# Side-chain replacements in a nanobody against enamine/imine deaminase

The target is enamine/imine deaminase: MGKETIHTDDGPPAAGAYSQATTDGDLVFTAGQIALTPDGDPLSGEPIAVQTERALDNLAAVLEAAGTDFGNVLKTTVYLADIDDFEAMNEVYASYFESEPPARSAVQAGALPLGMAVEIEAVATRP

The starting nanobody, numbered sequentially rather than by an antibody scheme, is: DVQLQASGGGSVQAGGSLRLSCVASQNVDDFYSMGWYRQVPGSQRERVALIEDDKPKYAGSVEGRFTISRDNAKNSIYLQMNNLKPEDSAVYYCRAINPKLYWGQGTQVTVSS

This is the structural model for those sequences.
């Protein structure tokens, strides 16, 4: 079997029936990352820029634990509670992908866990 | 609007030290995070060090050599850079978040072998 699960204490722990990421050895699929601190504290009342940074730093920690990084990300999916937050989200997002950005979908969801404003998931290659 | 002014760059031989300063136009406790990023021409900016809710974090390439600190009385953060290597040469930028993303102007660090 080629499936491995990924865990790190540098991001919020998986609470429930999911892993922070999985890999077949070549591709890494992350869980959706939201603005929880590694200690599990939610930032759901904070501005979208704060939530986006926390979500992307959680994503960075998961990718690192999987043996990859943002430079190897092929695709991101950004879920927004309110699409009008797109520009403010994107300013922070762009600072993580200044060159050769991955493919991206951005979409408004009806609601996100814990009342979050943003959730981000990624697919990456492993070097 | 928030202004961030970075300074303290310069030229130094490998093994040397420099201290960067970033002065904010508001209380630095008001930011969710503040930190230092660096960029060589043709590459994206990379995070070097960050203070997030009073907790410092470092890129692996600088851990043990660089120290980020905050002085609330001076509305400043600092980056103490010890045991500098030629690969640390870059333009260094101060960055802060809350309510939105702010960047300072860069300060050049050049480390010669």
């Amino acid at each position: 079997m080629g499936k491995e699960t990924i865990h790190t204490d540098d991001g919020p722990p998986a609470a429930g029936a999911y892993s922070q990421a999985t890999t077949d050895g070549d591709l890494v699929f992350t869980a959706g990352q939201i603005a929880l601190t590694p200690d599990g504290d939610p930032l759901s009342g904070e501005p979208i820029a704060v939530q986006t940074e926390r979500a992307l730093d959680n994503l960075a920690a998961v990718l690192e634990a999987a043996g990859t990084d943002f430079g190897n990300v092929l695709k991101t999916t950004v879920y927004l509670a309110d699409i009008d937050d797109f520009e403010a989200m994107n300013e922070v997002y762009a600072s993580y992908f200044e060159s050769e950005p991955p493919a991206r979908s951005a979409v408004q969801a009806g609601a996100l866990p814990l009342g979050m404003a943003v959730e981000i998931e990624a697919v990456a290659t492993r070097p | 609007d928030v202004q961030l002014q970075a300074s303290g760059g310069g030229s130094v031989q490998a093994g040397g030290s420099l201290r960067l300063s970033c002065v904010a136009s508001q209380n630095v406790d008001d930011f969710y995070s503040m930190g230092w990023y660096r960029q060589v021409p043709g590459s994206q900016r990379e995070r070097v060090a960050l203070i997030e809710d009073d907790k410092p974090k470092y890129a692996g390439s600088v851990e043990g050599r660089f120290t980020i600190s905050r002085d609330n009385a001076k509305n400043s953060i600092y980056l103490q850079m010890n045991n500098l290597k030629p690969e640390d040469s870059a333009v260094y930028y101060c960055r802060a978040i809350n309510p939105k993303l702010y960047w300072g102007q860069g300060t050049q660090v050049t480390v010669s072998s």

All structures and changes in binding described here come from computation, not experiment.

## I97L and K100R

Together, the CDR3 replacements I97L and K100R outperform the starting design in silico. Binder I97 lies against target A49, V50, E53 and V92, and leucine keeps A49 and E53 in this model. Where K100 only grazes target A49, R100 forms a salt bridge with target E91, which binder L101 now also touches. Hydrogen bonds from binder Q44 to the target Y96 backbone and from binder R95 to target S95 disappear.

Pairing arginine with an acidic helix is a plausible source of the gain, although the effects of the two replacements cannot be separated. Both enter the baseline, the best design so far.

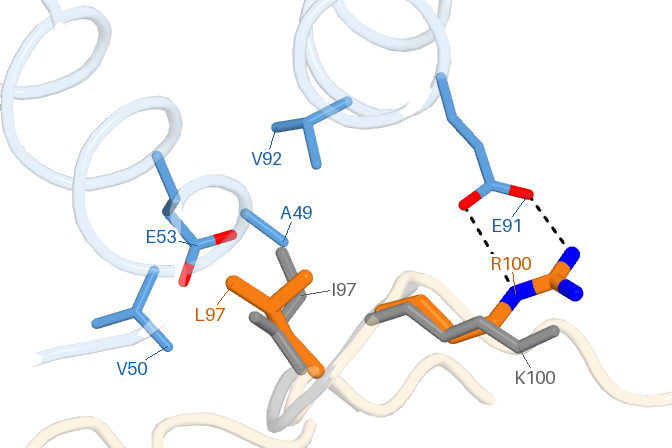
I97L and K100R are shown with target A49, V50, E53, E91 and V92, with old side chains in gray, new ones in orange and target residues in blue. Only one of the repeated predictions is pictured each time, with dashes for its possible hydrogen bonds; the text follows the consensus of the predictions, so the two can differ.

## P99E

P99E, also in CDR3, is expected to help and joins the baseline. Proline and glutamate both rest against target P47. Elsewhere, binder N98 loses its packing with target V50, and binder E52 comes near the like-charged target E53. These contacts do not explain the gain, though removing the proline ring may let the loop settle more comfortably.

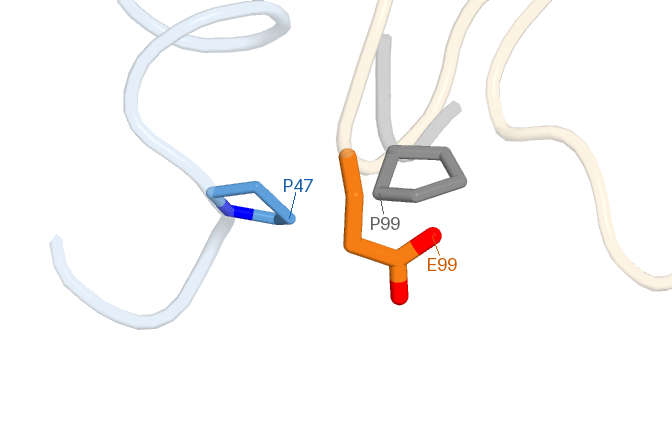
P99E is shown beside target P47.

## Y32D and L97Y

The variant combining Y32D in CDR1 with L97Y in CDR3 underperforms badly in silico and is dropped. In the baseline, binder Y32 touches target V50, while binder L97 sits against target A49, V50 and E53. The variant cannot be placed reliably on the target, so its contacts are unknown. A charge beside the nonpolar valine, extra bulk at position 97, or both could be responsible.

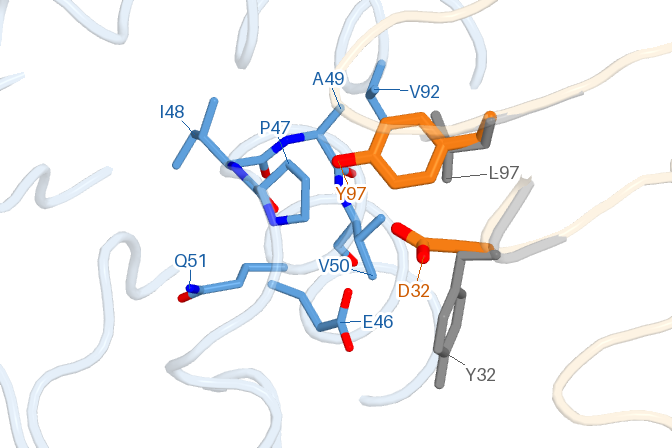
The Y32D and L97Y variant is overlaid on the earlier design's pose, with target E46, P47, I48, A49, V50, Q51 and V92.

## L97F

L97F is expected to hurt severely, and leucine stays. The fit of binder L97 against target A49, V50 and E53 gives way to a model with no dependable binding orientation. Phenylalanine is hydrophobic too, so the likely difficulty is shape: this helical surface accommodates branched aliphatic side chains but may lack room for a rigid ring.

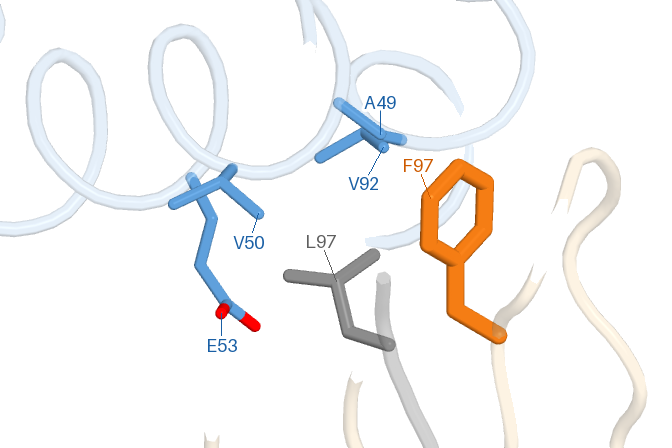
L97F is shown with target A49, V50, E53 and V92.

## D29S

The CDR1 replacement D29S makes no appreciable difference in silico and is not kept. Neither aspartate nor serine holds a lasting contact with the target, which suggests that the charge here matters little. Binder Y32 picks up a contact with target E46, without evident benefit.

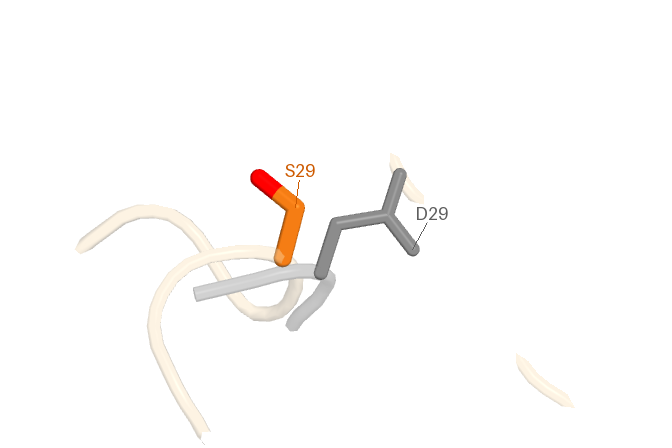
D29S is shown with no target residue near enough to draw.

## N98S

With N98S in CDR3, predicted performance stays level, and the baseline is unchanged. Both side chains merely skim target P47, A49 and V50, as befits a peripheral position.

Other contacts shift to little net effect. Binder Y32 meets target E46, and binder Q39 hydrogen-bonds to target E98. Binder S33 loses its hydrogen bond to target E53, while binder E52 loses both its salt bridge with target R54 and its unfavorable proximity to target D57.

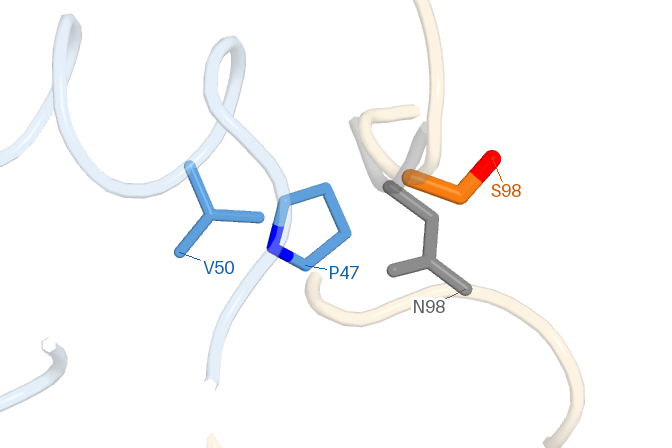
N98S is shown with target P47 and V50.

## S33N

S33N in CDR1 outperforms the baseline in silico and is carried forward. Serine and asparagine each hydrogen-bond to target E53, but the longer amide may reach the carboxylate with better geometry. Binder R100 also gains packing against target A88. Binder Y32 meets target E46, and binder E52 parts from target R54 and D57, but those shifts also accompany the neutral N98S and are weaker explanations.

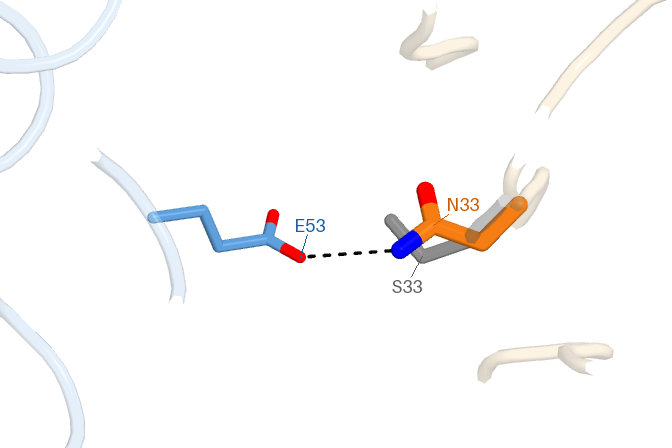
S33N is shown beside target E53.

## D29S and P56L

Pairing D29S in CDR1 with P56L in CDR2 is expected neither to help nor to hurt, and neither is adopted. These positions have no consistent contact with the target before or after replacement. The binder's framework residue R45 gains packing against target E98, apparently with little consequence.

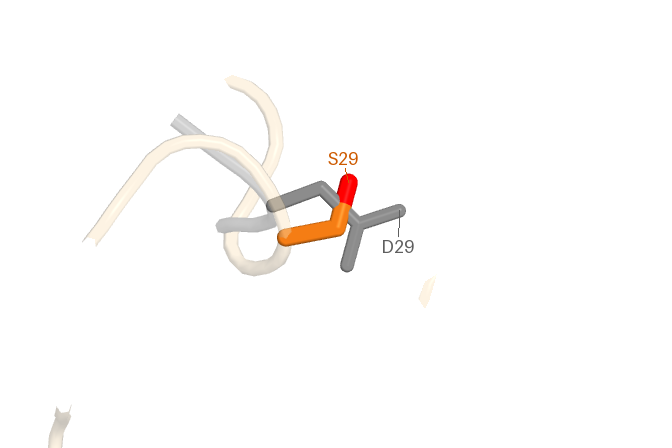
The D29S replacement of this pair is shown, with no target residue within drawing range.

## Y32F and E99D

Y32F in CDR1 and E99D in CDR3 together roughly match the baseline in silico and are not retained. Phenylalanine preserves the tyrosine's contacts with target E46 and V50 and adds target L43. Aspartate, like glutamate in the current baseline, only brushes target P47, A49 and A88. Binder Q44 loses its hydrogen bond to the target E98 backbone. Unless opposing effects cancel, the ring at position 32 seems to matter more than its hydroxyl.

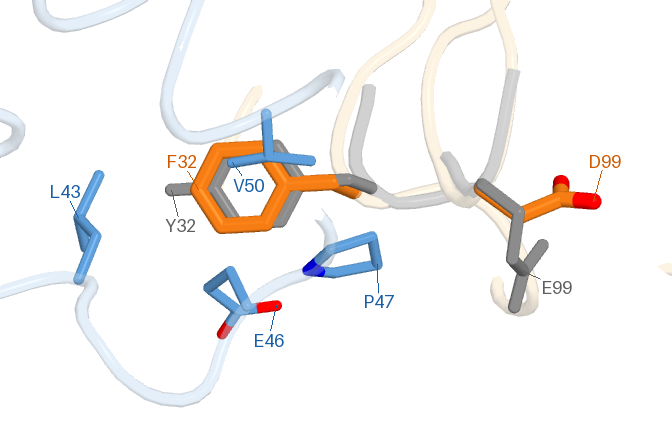
Y32F and E99D are shown with target L43, E46, P47 and V50.

## Y32S and N98I

Combining Y32S in CDR1 with N98I in CDR3 is expected to hurt greatly, so the baseline stands. Tyrosine covers target E46 and V50, whereas the small serine scarcely reaches V50. Isoleucine remains as marginal as asparagine against target P47, A49 and V50, and binder R100 loses its packing with target A88. Loss of the aromatic surface is the likelier cause, though a β-branched residue at 98 could also disturb the loop.

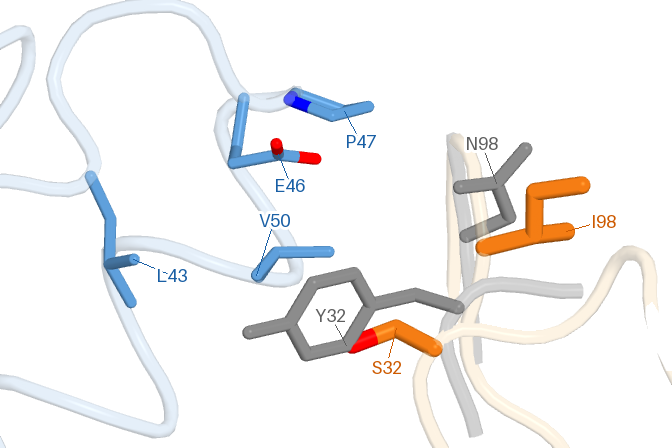
Y32S and N98I are shown with target L43, E46, P47 and V50.

## V28I

No real change is expected from V28I in CDR1, and valine is retained. Neither residue engages the target steadily, so the added carbon presumably has no interface surface to cover. Binder R45 again gains packing against target E98, without a predicted advantage.

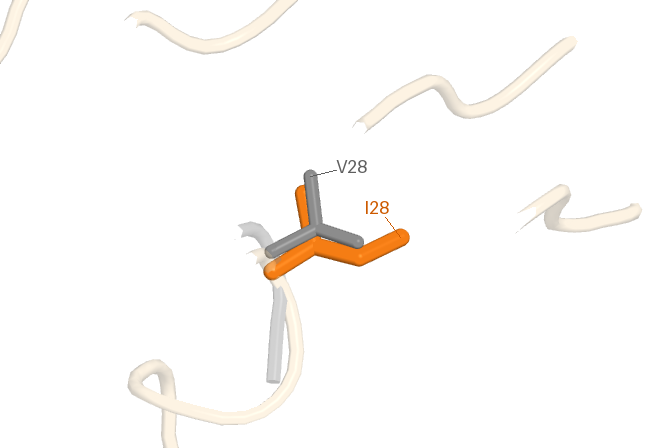
V28I is shown with no target residue close enough to include.

## N33M and R95K

The variant carrying N33M in CDR1 and R95K in CDR3 underperforms by a wide margin in silico and is discarded. Both baseline residues engage target E53, N33 through a hydrogen bond and R95 through a salt bridge. Methionine's side chain cannot donate that hydrogen bond and makes only glancing contact, while lysine keeps the salt bridge. Binder Q44 also loses its bond to the target E98 backbone.

A positive charge alone thus seems insufficient around target E53. The penalty could come from the missing amide, the missing guanidinium group, or both.

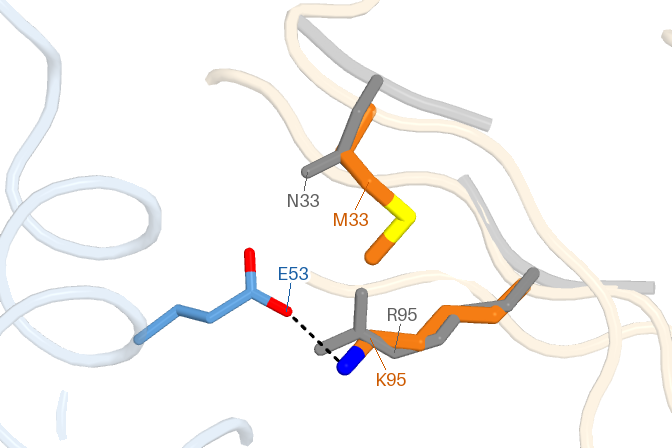
N33M and R95K are shown around target E53.

## R95Y

R95Y is expected to hurt substantially and is rejected. The salt bridge to target E53 vanishes, and tyrosine finds no stable partner on the target. The nanobody shifts its pose, and binder R47 loses its hydrogen bond to target Y96. A bulky neutral ring probably both removes an electrostatic anchor and disturbs the surrounding fit.

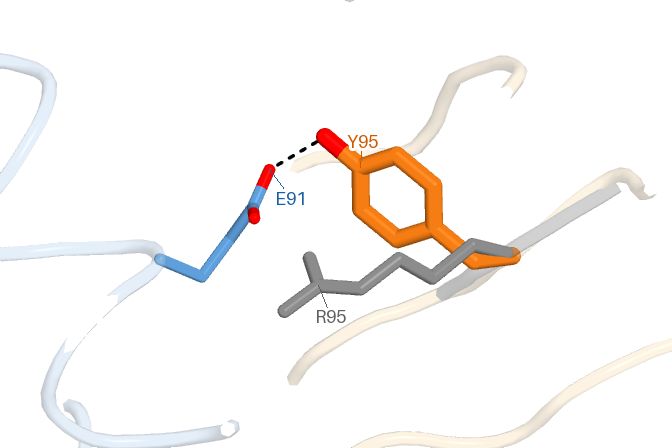
R95Y is shown with target E91, with the previous binder superimposed on the new pose.

## R95H

In silico, R95H underperforms the baseline, though less drastically than R95Y, and arginine remains. Histidine is shorter and mostly uncharged at neutral pH, and it hardly reaches target E53, the arginine's salt-bridge partner. New packing between binder R45 and target E98 does not compensate. The results at this position are consistent with a need for both reach and positive charge.

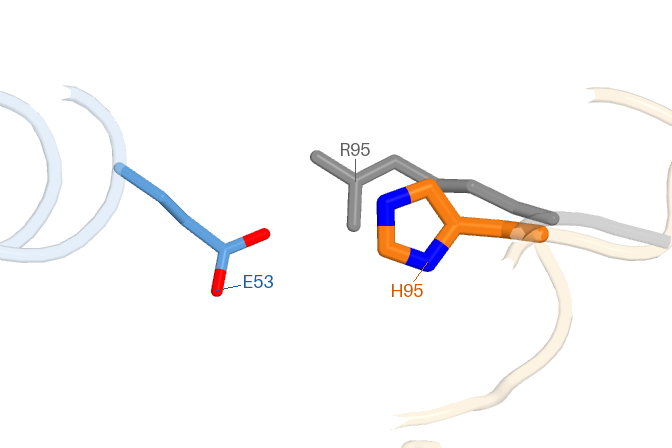
R95H is shown beside target E53.

## L101R

The CDR3 replacement L101R underperforms sharply in silico and is not kept. Leucine lies against target E91 and V92. Arginine keeps the V92 contact and adds a salt bridge to target E53 and a hydrogen bond to target S95. However, its packing against target E91 is gone, as are binder R100's packing with target A88 and binder Q44's bond to the target E98 backbone.

New polar contacts need not repay the cost of removing a charge from water. Here the arginine may also crowd binder R95, which already pairs with target E53.

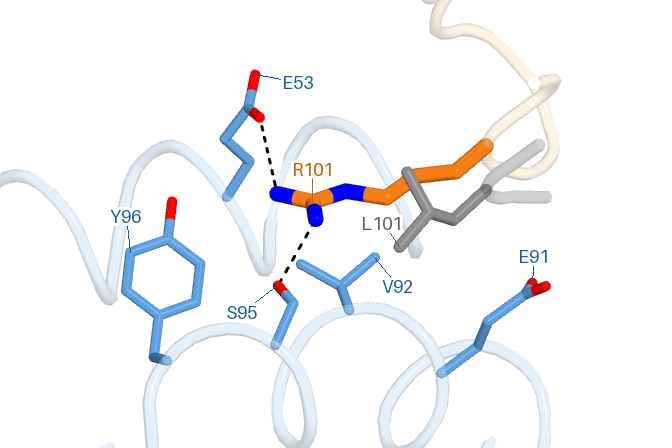
L101R is shown with target E53, E91, V92, S95 and Y96.

## P56L

On its own, P56L in CDR2 performs about as well as the baseline in silico, and proline stays. Neither side chain makes a persistent target contact, and binder R45 gains packing against target E98, as it does when P56L is paired with D29S. That pair's neutral result therefore probably reflects two individually unimportant replacements.

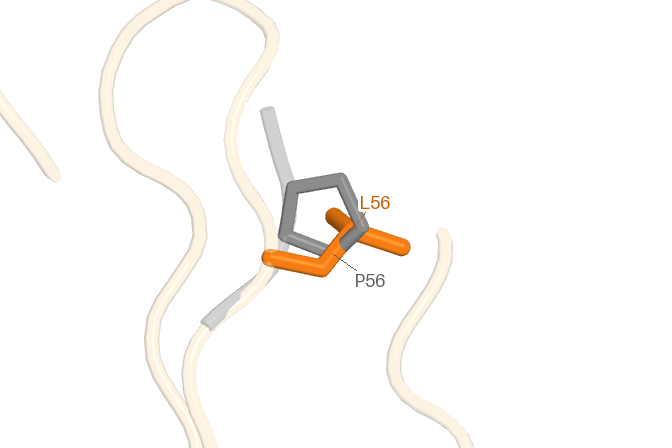
P56L is shown with no target residue near enough to appear.

## L97Y

L97Y alone is expected to hurt severely, and the baseline keeps leucine. In place of leucine's contacts with target A49, V50 and E53, there is no trustworthy pose to interpret. Tyrosine here could thus account for the earlier result with Y32D, whose own effect remains unknown. Together with L97F, this suggests that the site excludes a large ring, with or without a hydroxyl.

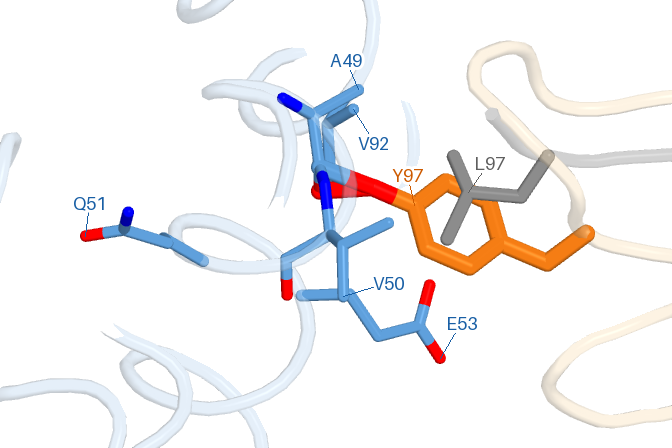
L97Y is shown with target A49, V50, Q51, E53 and V92.

## The design with S33N, I97L, P99E and K100R

The best design overall carries S33N, I97L, P99E and K100R. It far outperforms the starting nanobody in silico, and its interface is predicted with confidence.

Its sequence is: DVQLQASGGGSVQAGGSLRLSCVASQNVDDFYNMGWYRQVPGSQRERVALIEDDKPKYAGSVEGRFTISRDNAKNSIYLQMNNLKPEDSAVYYCRALNERLYWGQGTQVTVSS

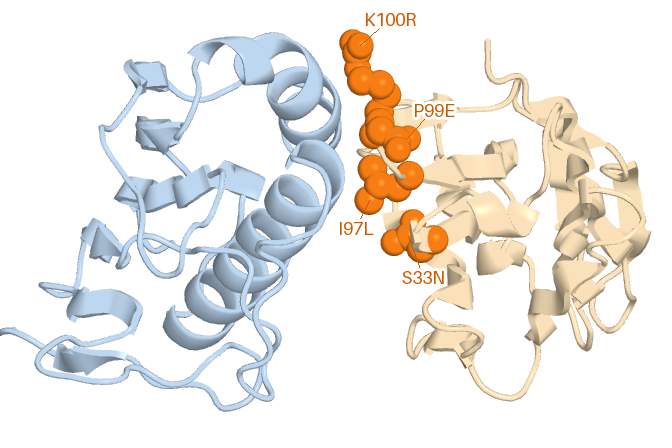
The whole final complex is shown with the target in pale blue, the binder in pale orange and the side chains that differ from the start as orange spheres.

## What the target asks of a binder

The modelled site is an acidic, largely helical surface with nonpolar patches, and the predictions favor well-placed hydrogen-bond donors and positive charges against it. Target E53 is central, accepting a hydrogen bond from binder N33 and forming salt bridges with binder R95 and R47. Asparagine is preferred to serine at 33, and arginine to histidine or tyrosine at 95. Binder R100 pairs with target E87 and E91 while resting against target A88.

The framework also takes part, although no variant tests it. Binder R47 additionally engages target D57 and Y96, while binder Q39, Q44 and R45 hold the target loop at E98.

For packing, the predictions favor a branched aliphatic residue at binder position 97, with leucine lying against target A49, V50 and E53, and leucine at 101 against target E91 and V92. An aromatic ring appears to suit binder position 32, over target E46 and V50, though that evidence comes from paired replacements. Glutamate is preferred to proline at binder position 99, despite having little target contact. The replacements tested singly at binder positions 28, 29, 56 and 98 make little difference.

The predictions argue against phenylalanine or tyrosine at 97, loss of the charge at 95, and the pairs Y32S with N98I and N33M with R95K. They also disfavor arginine at 101: even on this acidic surface, an extra salt bridge can be a poor trade for a well-fitted nonpolar side chain.